A binder for this site on putative pterin-4-alpha-carbinolamine dehydratase has to cover a largely helical patch of aromatic and aliphatic side chains while accommodating the charged residues around it. Burying the greasy surface is favorable, but burying a charge without a partner is costly.

The target sequence: MTEKLTDPAQNADLAPLLKNGWELSDGQDAITKSFKFDDFVGAFGWMAKAAIHAEKMDHHPEWSNVYNTVTVTLTTHDVDGLSPLDVQLAGKMDAL

The starting design, a 64-residue minibinder: VSPRARRAARRILPILEEGLEGRGDRRETLREVIRLLERQAAQAGEEYVREVFSEVARLAKRML

Computed backbone of the complex, before any changes:
């Protein structure tokens, strides 16, 4: 089972993500980032790749797509906050 | 197609359906998406990834 991250604002594993455009929520229970593409086809292709990783992890994003933009929020409901799964999936998304 | 790959594909397809909604170039955009999915399936190094992209492509073709 995954464990809740303590003190996410000071967490060493989260720090690189926060420097790479992920933003921590006021309650420190979620991270959010918007990804921009040239058009919908690019945005969709990226989402399909990300969804495959999410399915492998059995950990899924809360996200939306408007034309060329995908806005992603990651949180772990089981722990009412952030977990290593959020960090892992965010890293995969940044690397796609 | 494994049940896991089918499940993933069925999670992905609604994203496509919603993204095409209201577009004047729906069919052309859908064809481009299908080409992208087929290319990704061909380039996949892992059977699970290939199965998912192939299945999404198969489902997307039914939308034409």
């Amino acid at each position: 089972m995954t464990e809740k991250l303590t003190d996410p604002a000071q967490n060493a594993d989260l720090a690189p993500l926060l420097k790479n455009g992920w933003e921590l929520s006021d309650g420190q229970d979620a991270i959010t980032k918007s990804f921009k593409f040239d058009d919908f086809v690019g945005a969709f292709g990226w989402m399909a790749k990300a969804a495959i990783h999410a399915e492998k992890m059995d950990h899924h994003p809360e996200w939306s797509n408007v034309y060329n933009t995908v806005t992603v929020t990651l949180t772990t409901h089981d722990v009412d906050g952030l977990s290593p799964l959020d960090v892992q999936l965010a890293g995969k998304m940044d690397a796609l | 197609v494994s049940p896991r790959a089918r499940r993933a594909a069925r999670r992905i397809l609604p994203i496509l359906e919603e993204g095409l909604e209201g577009r004047g170039d729906r069919r052309e955009t859908l064809r481009e998406v299908i080409r992208l999915l087929e290319r990704q399936a061909a380039q996949a190094g892992e059977e699970y990834v290939r199965e998912v992209f192939s299945e999404v492509a198969r489902l997307a073709k039914r939308m034409l």

All structures and outcomes here are computed, and none has been measured in a laboratory.

In the starting model, binder helix 1 lays I12, I15 and L16 across the target's F44 and its neighbors, while R7 and R11 pair with target E55. Helix 2 covers target F40, V41, F44 and G45, and helix 3 gathers around target I52. Each mutant is compared with the parent, meaning the best design so far.

Scoring of Q43E against the target places it above the parent in predicted binding. Neither glutamine nor glutamate at this helix 2 position makes a lasting contact with the target, so the contacts do not explain the gain. Q43E is carried forward.

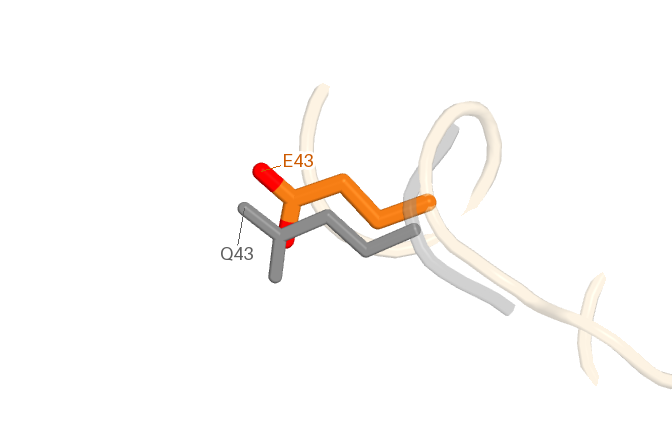
Q43E, with no target residue near enough to draw; close-ups show the old side chain in gray, the new one in orange and target residues in blue. The close-ups each come from a single predicted structure, whose polar contacts are dashed; only those that persist from model to model count as bonds in the text.

I15F+L16I is predicted to make a far poorer binder than the parent and is dropped. On helix 1, I15 rests against target F44, M47 and W63, and L16 against F40 and F44. The mutant cannot be placed reliably on the target. A rigid ring or altered branching may spoil the fit, but neither replacement is tested alone.

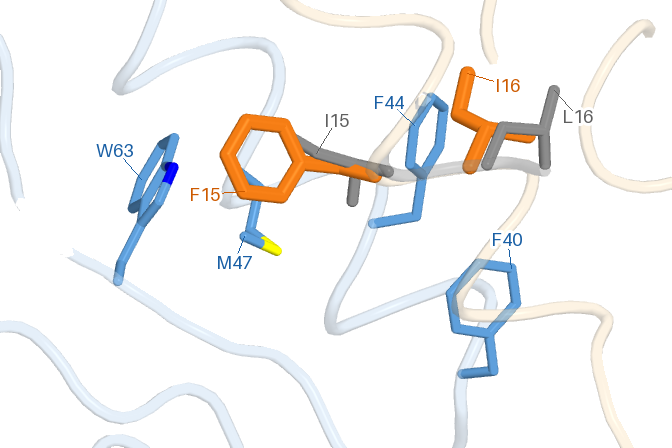
I15F+L16I laid onto the parent's pose, with target F40, F44, M47 and W63.

Introduced into this binder, I15E+F53W is a large predicted setback, and the parent stays. I15 loses its nonpolar character beside target F44, M47 and W63, while helix 3's F53, which lies against target K49 and I52, grows bulkier. No dependable bound arrangement emerges. A buried charge, crowding or both could be responsible.

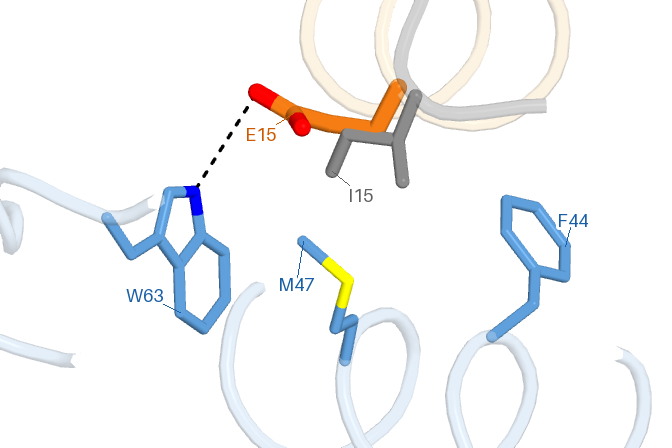
I15E with target F44, M47 and W63.

Following R23I, the binder is expected to bind far less tightly, so arginine stays. This loop residue only grazes target F40 and Y67, yet the mutant's position on the target becomes uncertain. Such light contacts do not explain so large a loss, though a beta-branched side chain might disturb the loop.

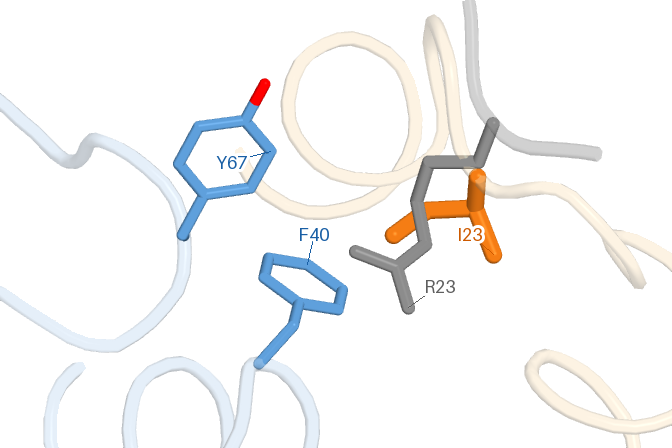
R23I with target F40 and Y67.

Swapped into the parent, E32R boosts predicted binding and is kept alongside Q43E. The glutamate on helix 2 hardly reaches target V41, whereas arginine packs against it and forms a salt bridge with target D39. Elsewhere, binder L36, Q40 and F53 gain contacts with target V41, K49 and A48, respectively. Removing a negative charge near D39 plausibly lets the helix settle closer.

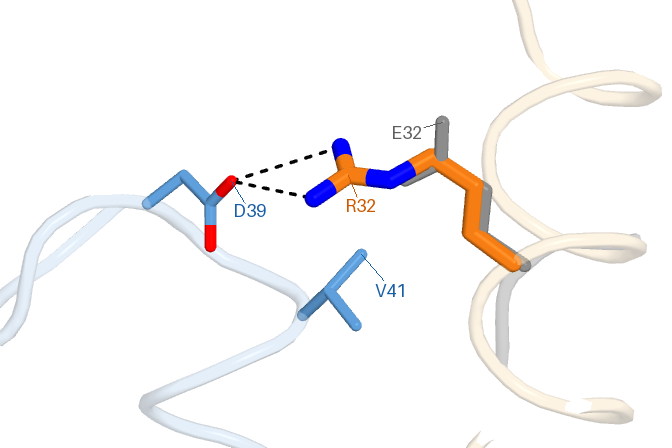
E32R with target D39 and V41.

The prediction for L37D places it far below the parent, and it is discarded. Leucine on helix 2 sits against the ring of target F44, and with aspartate there is no trustworthy model of the complex. A short, charged side chain probably pays heavily for shedding water here while supplying little nonpolar surface.

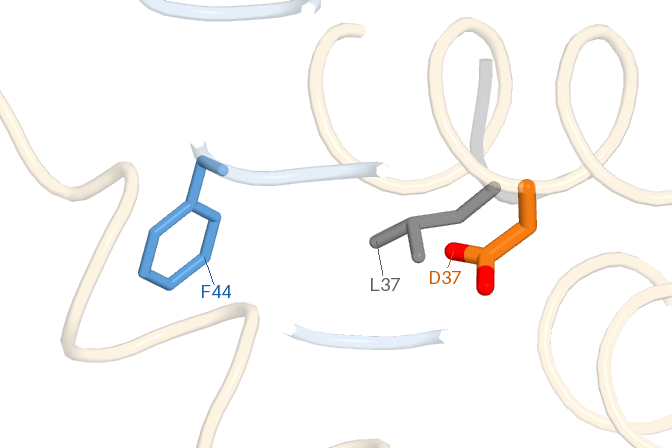
L37D with target F44.

With R23Y, the design is expected to be a much poorer binder than the parent, which is retained. The loop arginine now lies against target Y67. Tyrosine keeps that contact, reaches target F40 and hydrogen-bonds to the Y67 backbone. Binder R11 also gains a hydrogen bond to target H60, although binder Q40 leaves target K49. The contacts do not account for the loss, a reminder that a busier interface need not be a better one.

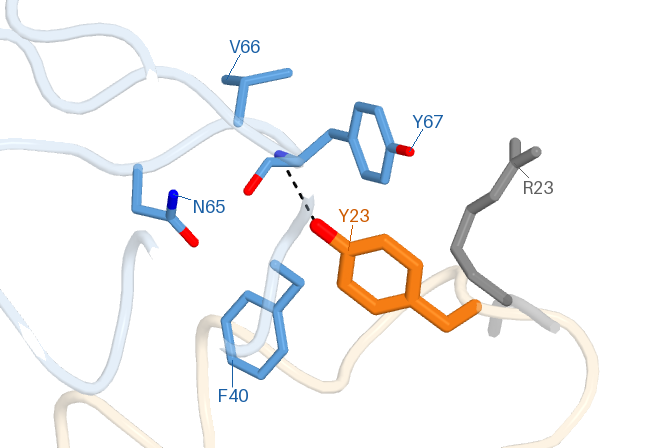
R23Y with target F40, N65, V66 and Y67.

Introduced together, R11Q+L20A is a setback for modelled binding and is not kept. R11 on helix 1 forms a salt bridge with target E55 and leans on H60, whereas glutamine merely brushes E55. Binder position 20 skims target F40 as either leucine or alanine, and binder I15 loses target W63. The missing charge pair is a reasonable suspect, but the two replacements are not separated.

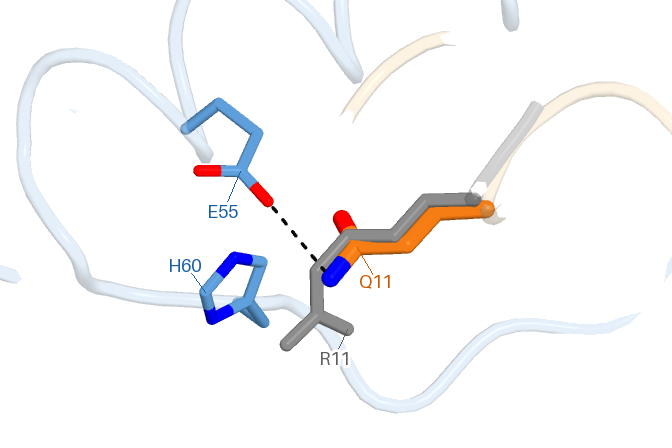
R11Q with target E55 and H60.

Following A8L+P14R, the binder is predicted to hold the target more tightly, and both helix 1 replacements join the parent. Alanine touches only target E55, while the longer leucine also reaches A51 and I52. Position 14 has no stable target contact before or after. The gain comes despite binder R11, I15 and Y48 losing their packing against target H60, W63 and K56, respectively. Wider nonpolar coverage may help, as may removing a proline from a helix, but this mutant cannot apportion the credit.

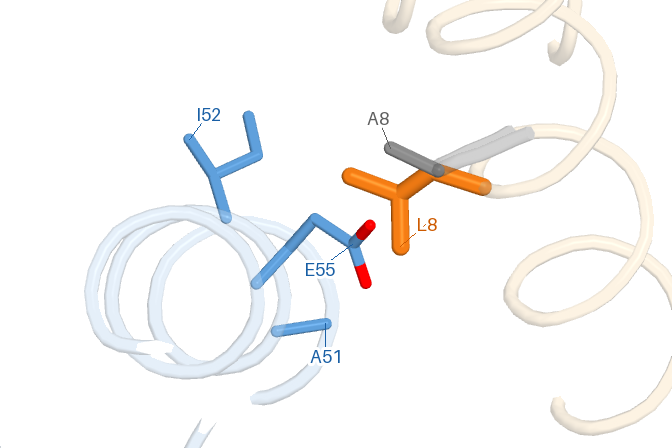
A8L with target A51, I52 and E55.

Swapped into the parent, R32H does not appreciably alter predicted binding, so arginine remains. Histidine still packs against target V41, but the salt bridge to D39 disappears, as does the contact between binder Q40 and target K49. The bridge thus looks dispensable, and the earlier gain at this position may owe more to removing glutamate or covering V41.

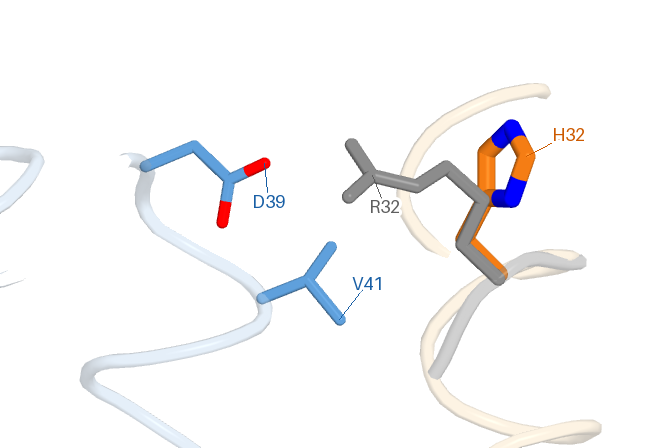
R32H with target D39 and V41.

Scoring of I12F+V49Q puts its predicted binding far below the parent's, and the pair is rejected. On helix 1, I12 fits against target F44, A48 and A51, and phenylalanine adds M47. On helix 3, glutamine touches target I52 just as valine does. The surroundings shift: binder Y48 and V56 gain target I52 and F44, while binder L8 and R23 lose I52 and Y67. The ring may wedge the surfaces out of register, or the polar amide may suit I52 poorly.

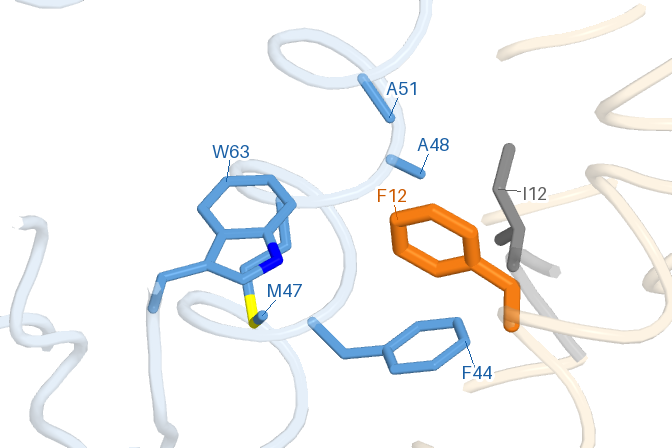
I12F with target F44, M47, A48, A51 and W63.

L16E in the binder is predicted to give weaker binding than the parent, so leucine stays. Leucine spans target F40 and F44, whereas glutamate retains only F44. Binder L20 picks up F40, but T29 and V33 on helix 2 lose target F40 and V41, respectively. A carboxylate is presumably a poor neighbor for this pair of nonpolar rings.

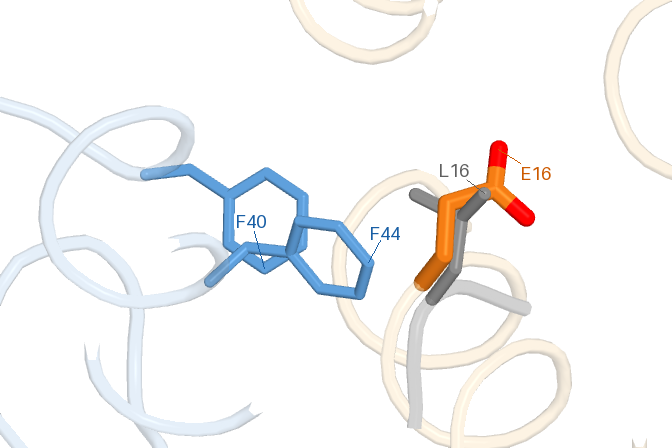
L16E with target F40 and F44.

Introduced into this binder, I15Y is a neutral change for computed binding and is not adopted. Tyrosine keeps isoleucine's contacts with target F44 and M47 and adds W63, while binder Q40 loses target K49. Position 15 can evidently hold an aromatic ring in this parent, so ring size alone is an unconvincing explanation for the I15F+L16I result.

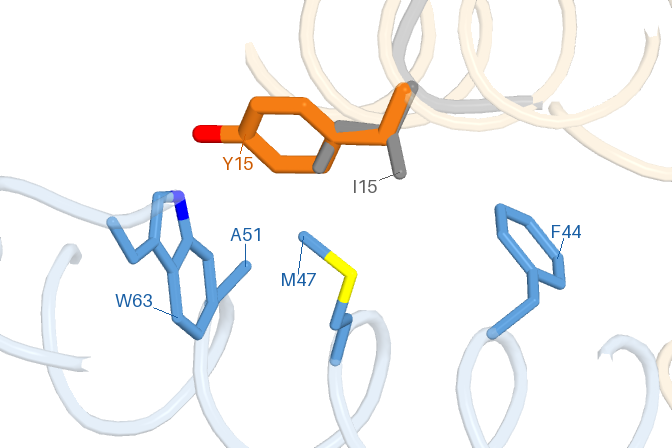
I15Y with target F44, M47, A51 and W63.

Following E43Q, the binder is expected to bind about as tightly as the parent, which keeps its glutamate. Neither residue engages the target steadily. Binder Y48 regains target K56, and binder Q40 loses target K49. Because this undoes Q43E at no clear cost, that early benefit may depend on the surrounding sequence.

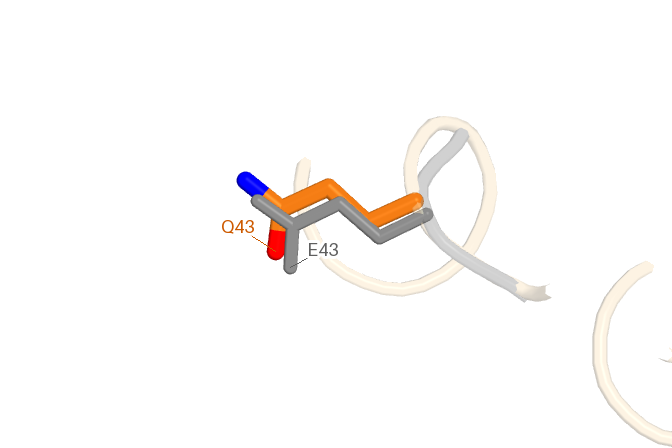
E43Q, with no target residue close enough to be shown.

Swapped into the parent, R23W leaves predicted binding essentially unchanged and is not carried forward. Tryptophan rests on target Y67 as arginine does, and binder L20 gains target F40. The loop therefore does not strictly need a positive charge. The contacts do not explain why tryptophan is tolerated when isoleucine and tyrosine are not, though those replacements are made in earlier parents.

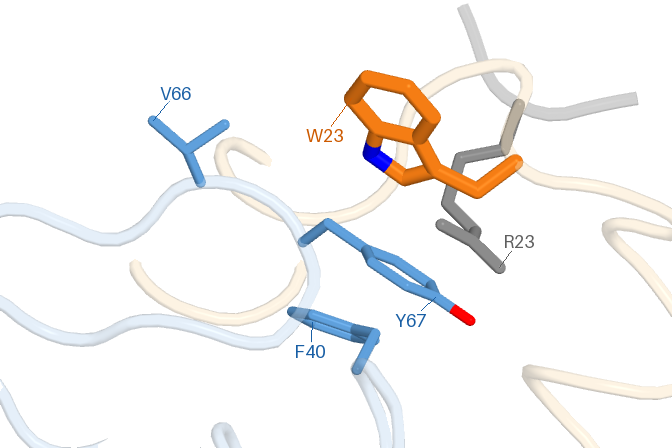
R23W with target F40, V66 and Y67.

The prediction for L8A places it level with the parent, so leucine is retained. Alanine gives up target A51 and I52 and keeps E55. Meanwhile, binder R7 pairs with E55, R11 and I15 recover target H60 and W63, and R23 leaves target Y67. The restored contacts may compensate for the smaller side chain. Leucine appears unnecessary once R14 is present, hinting that P14R contributes to their joint gain.

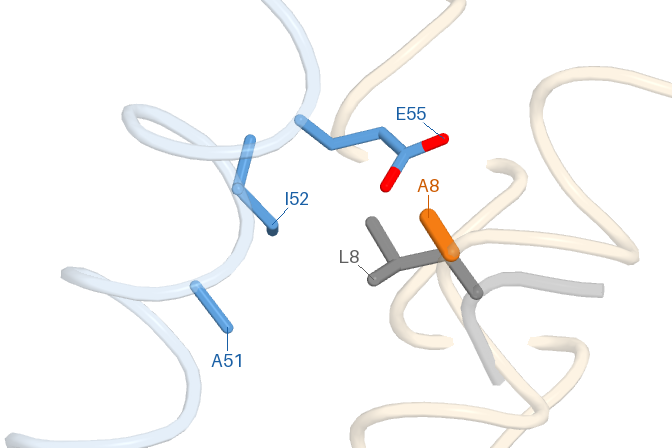
L8A with target A51, I52 and E55.

The best design overall carries A8L+P14R+E32R+Q43E. It is predicted to bind far better than the starting design, and its interface is modelled with confidence.

Its sequence: VSPRARRLARRILRILEEGLEGRGDRRETLRRVIRLLERQAAEAGEEYVREVFSEVARLAKRML

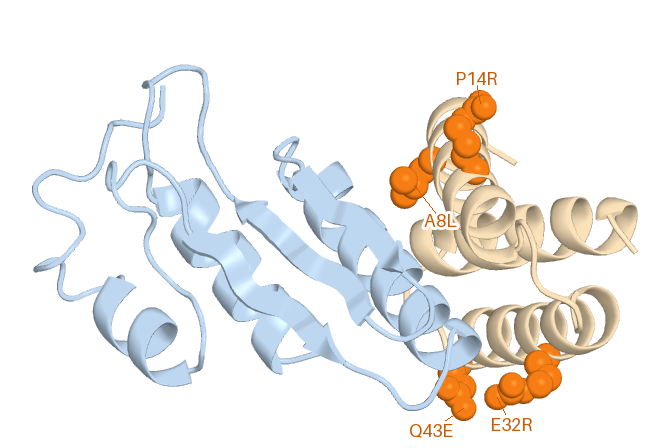
The whole final complex, with the target in pale blue, the binder in pale orange and the side chains of A8L, P14R, E32R and Q43E as orange spheres.

The predictions favor a binder that surrounds target F44 and its neighbors with nonpolar side chains. Binder I12, I15, L16, V33 and L37 form this center, while L8, V49, V52 and F53 cover target I52. Leucine suits positions 16 and 37, position 15 accepts isoleucine or tyrosine, and position 8 accepts leucine or alanine. At the rim, binder R11 and E46 pair with target E55 and K56, and position 32 does well with arginine or histidine near target D39 and V41. Loop position 23 can meet target Y67 with arginine or tryptophan.

The predictions disfavor acidic side chains against the nonpolar patch, most clearly at binder positions 16 and 37, as well as glutamate at 32 and isoleucine or tyrosine at 23. Extra bulk at 12 or 53, glutamate at 15, a polar residue at 49 and loss of R11 also warrant caution, although each is seen only alongside another replacement.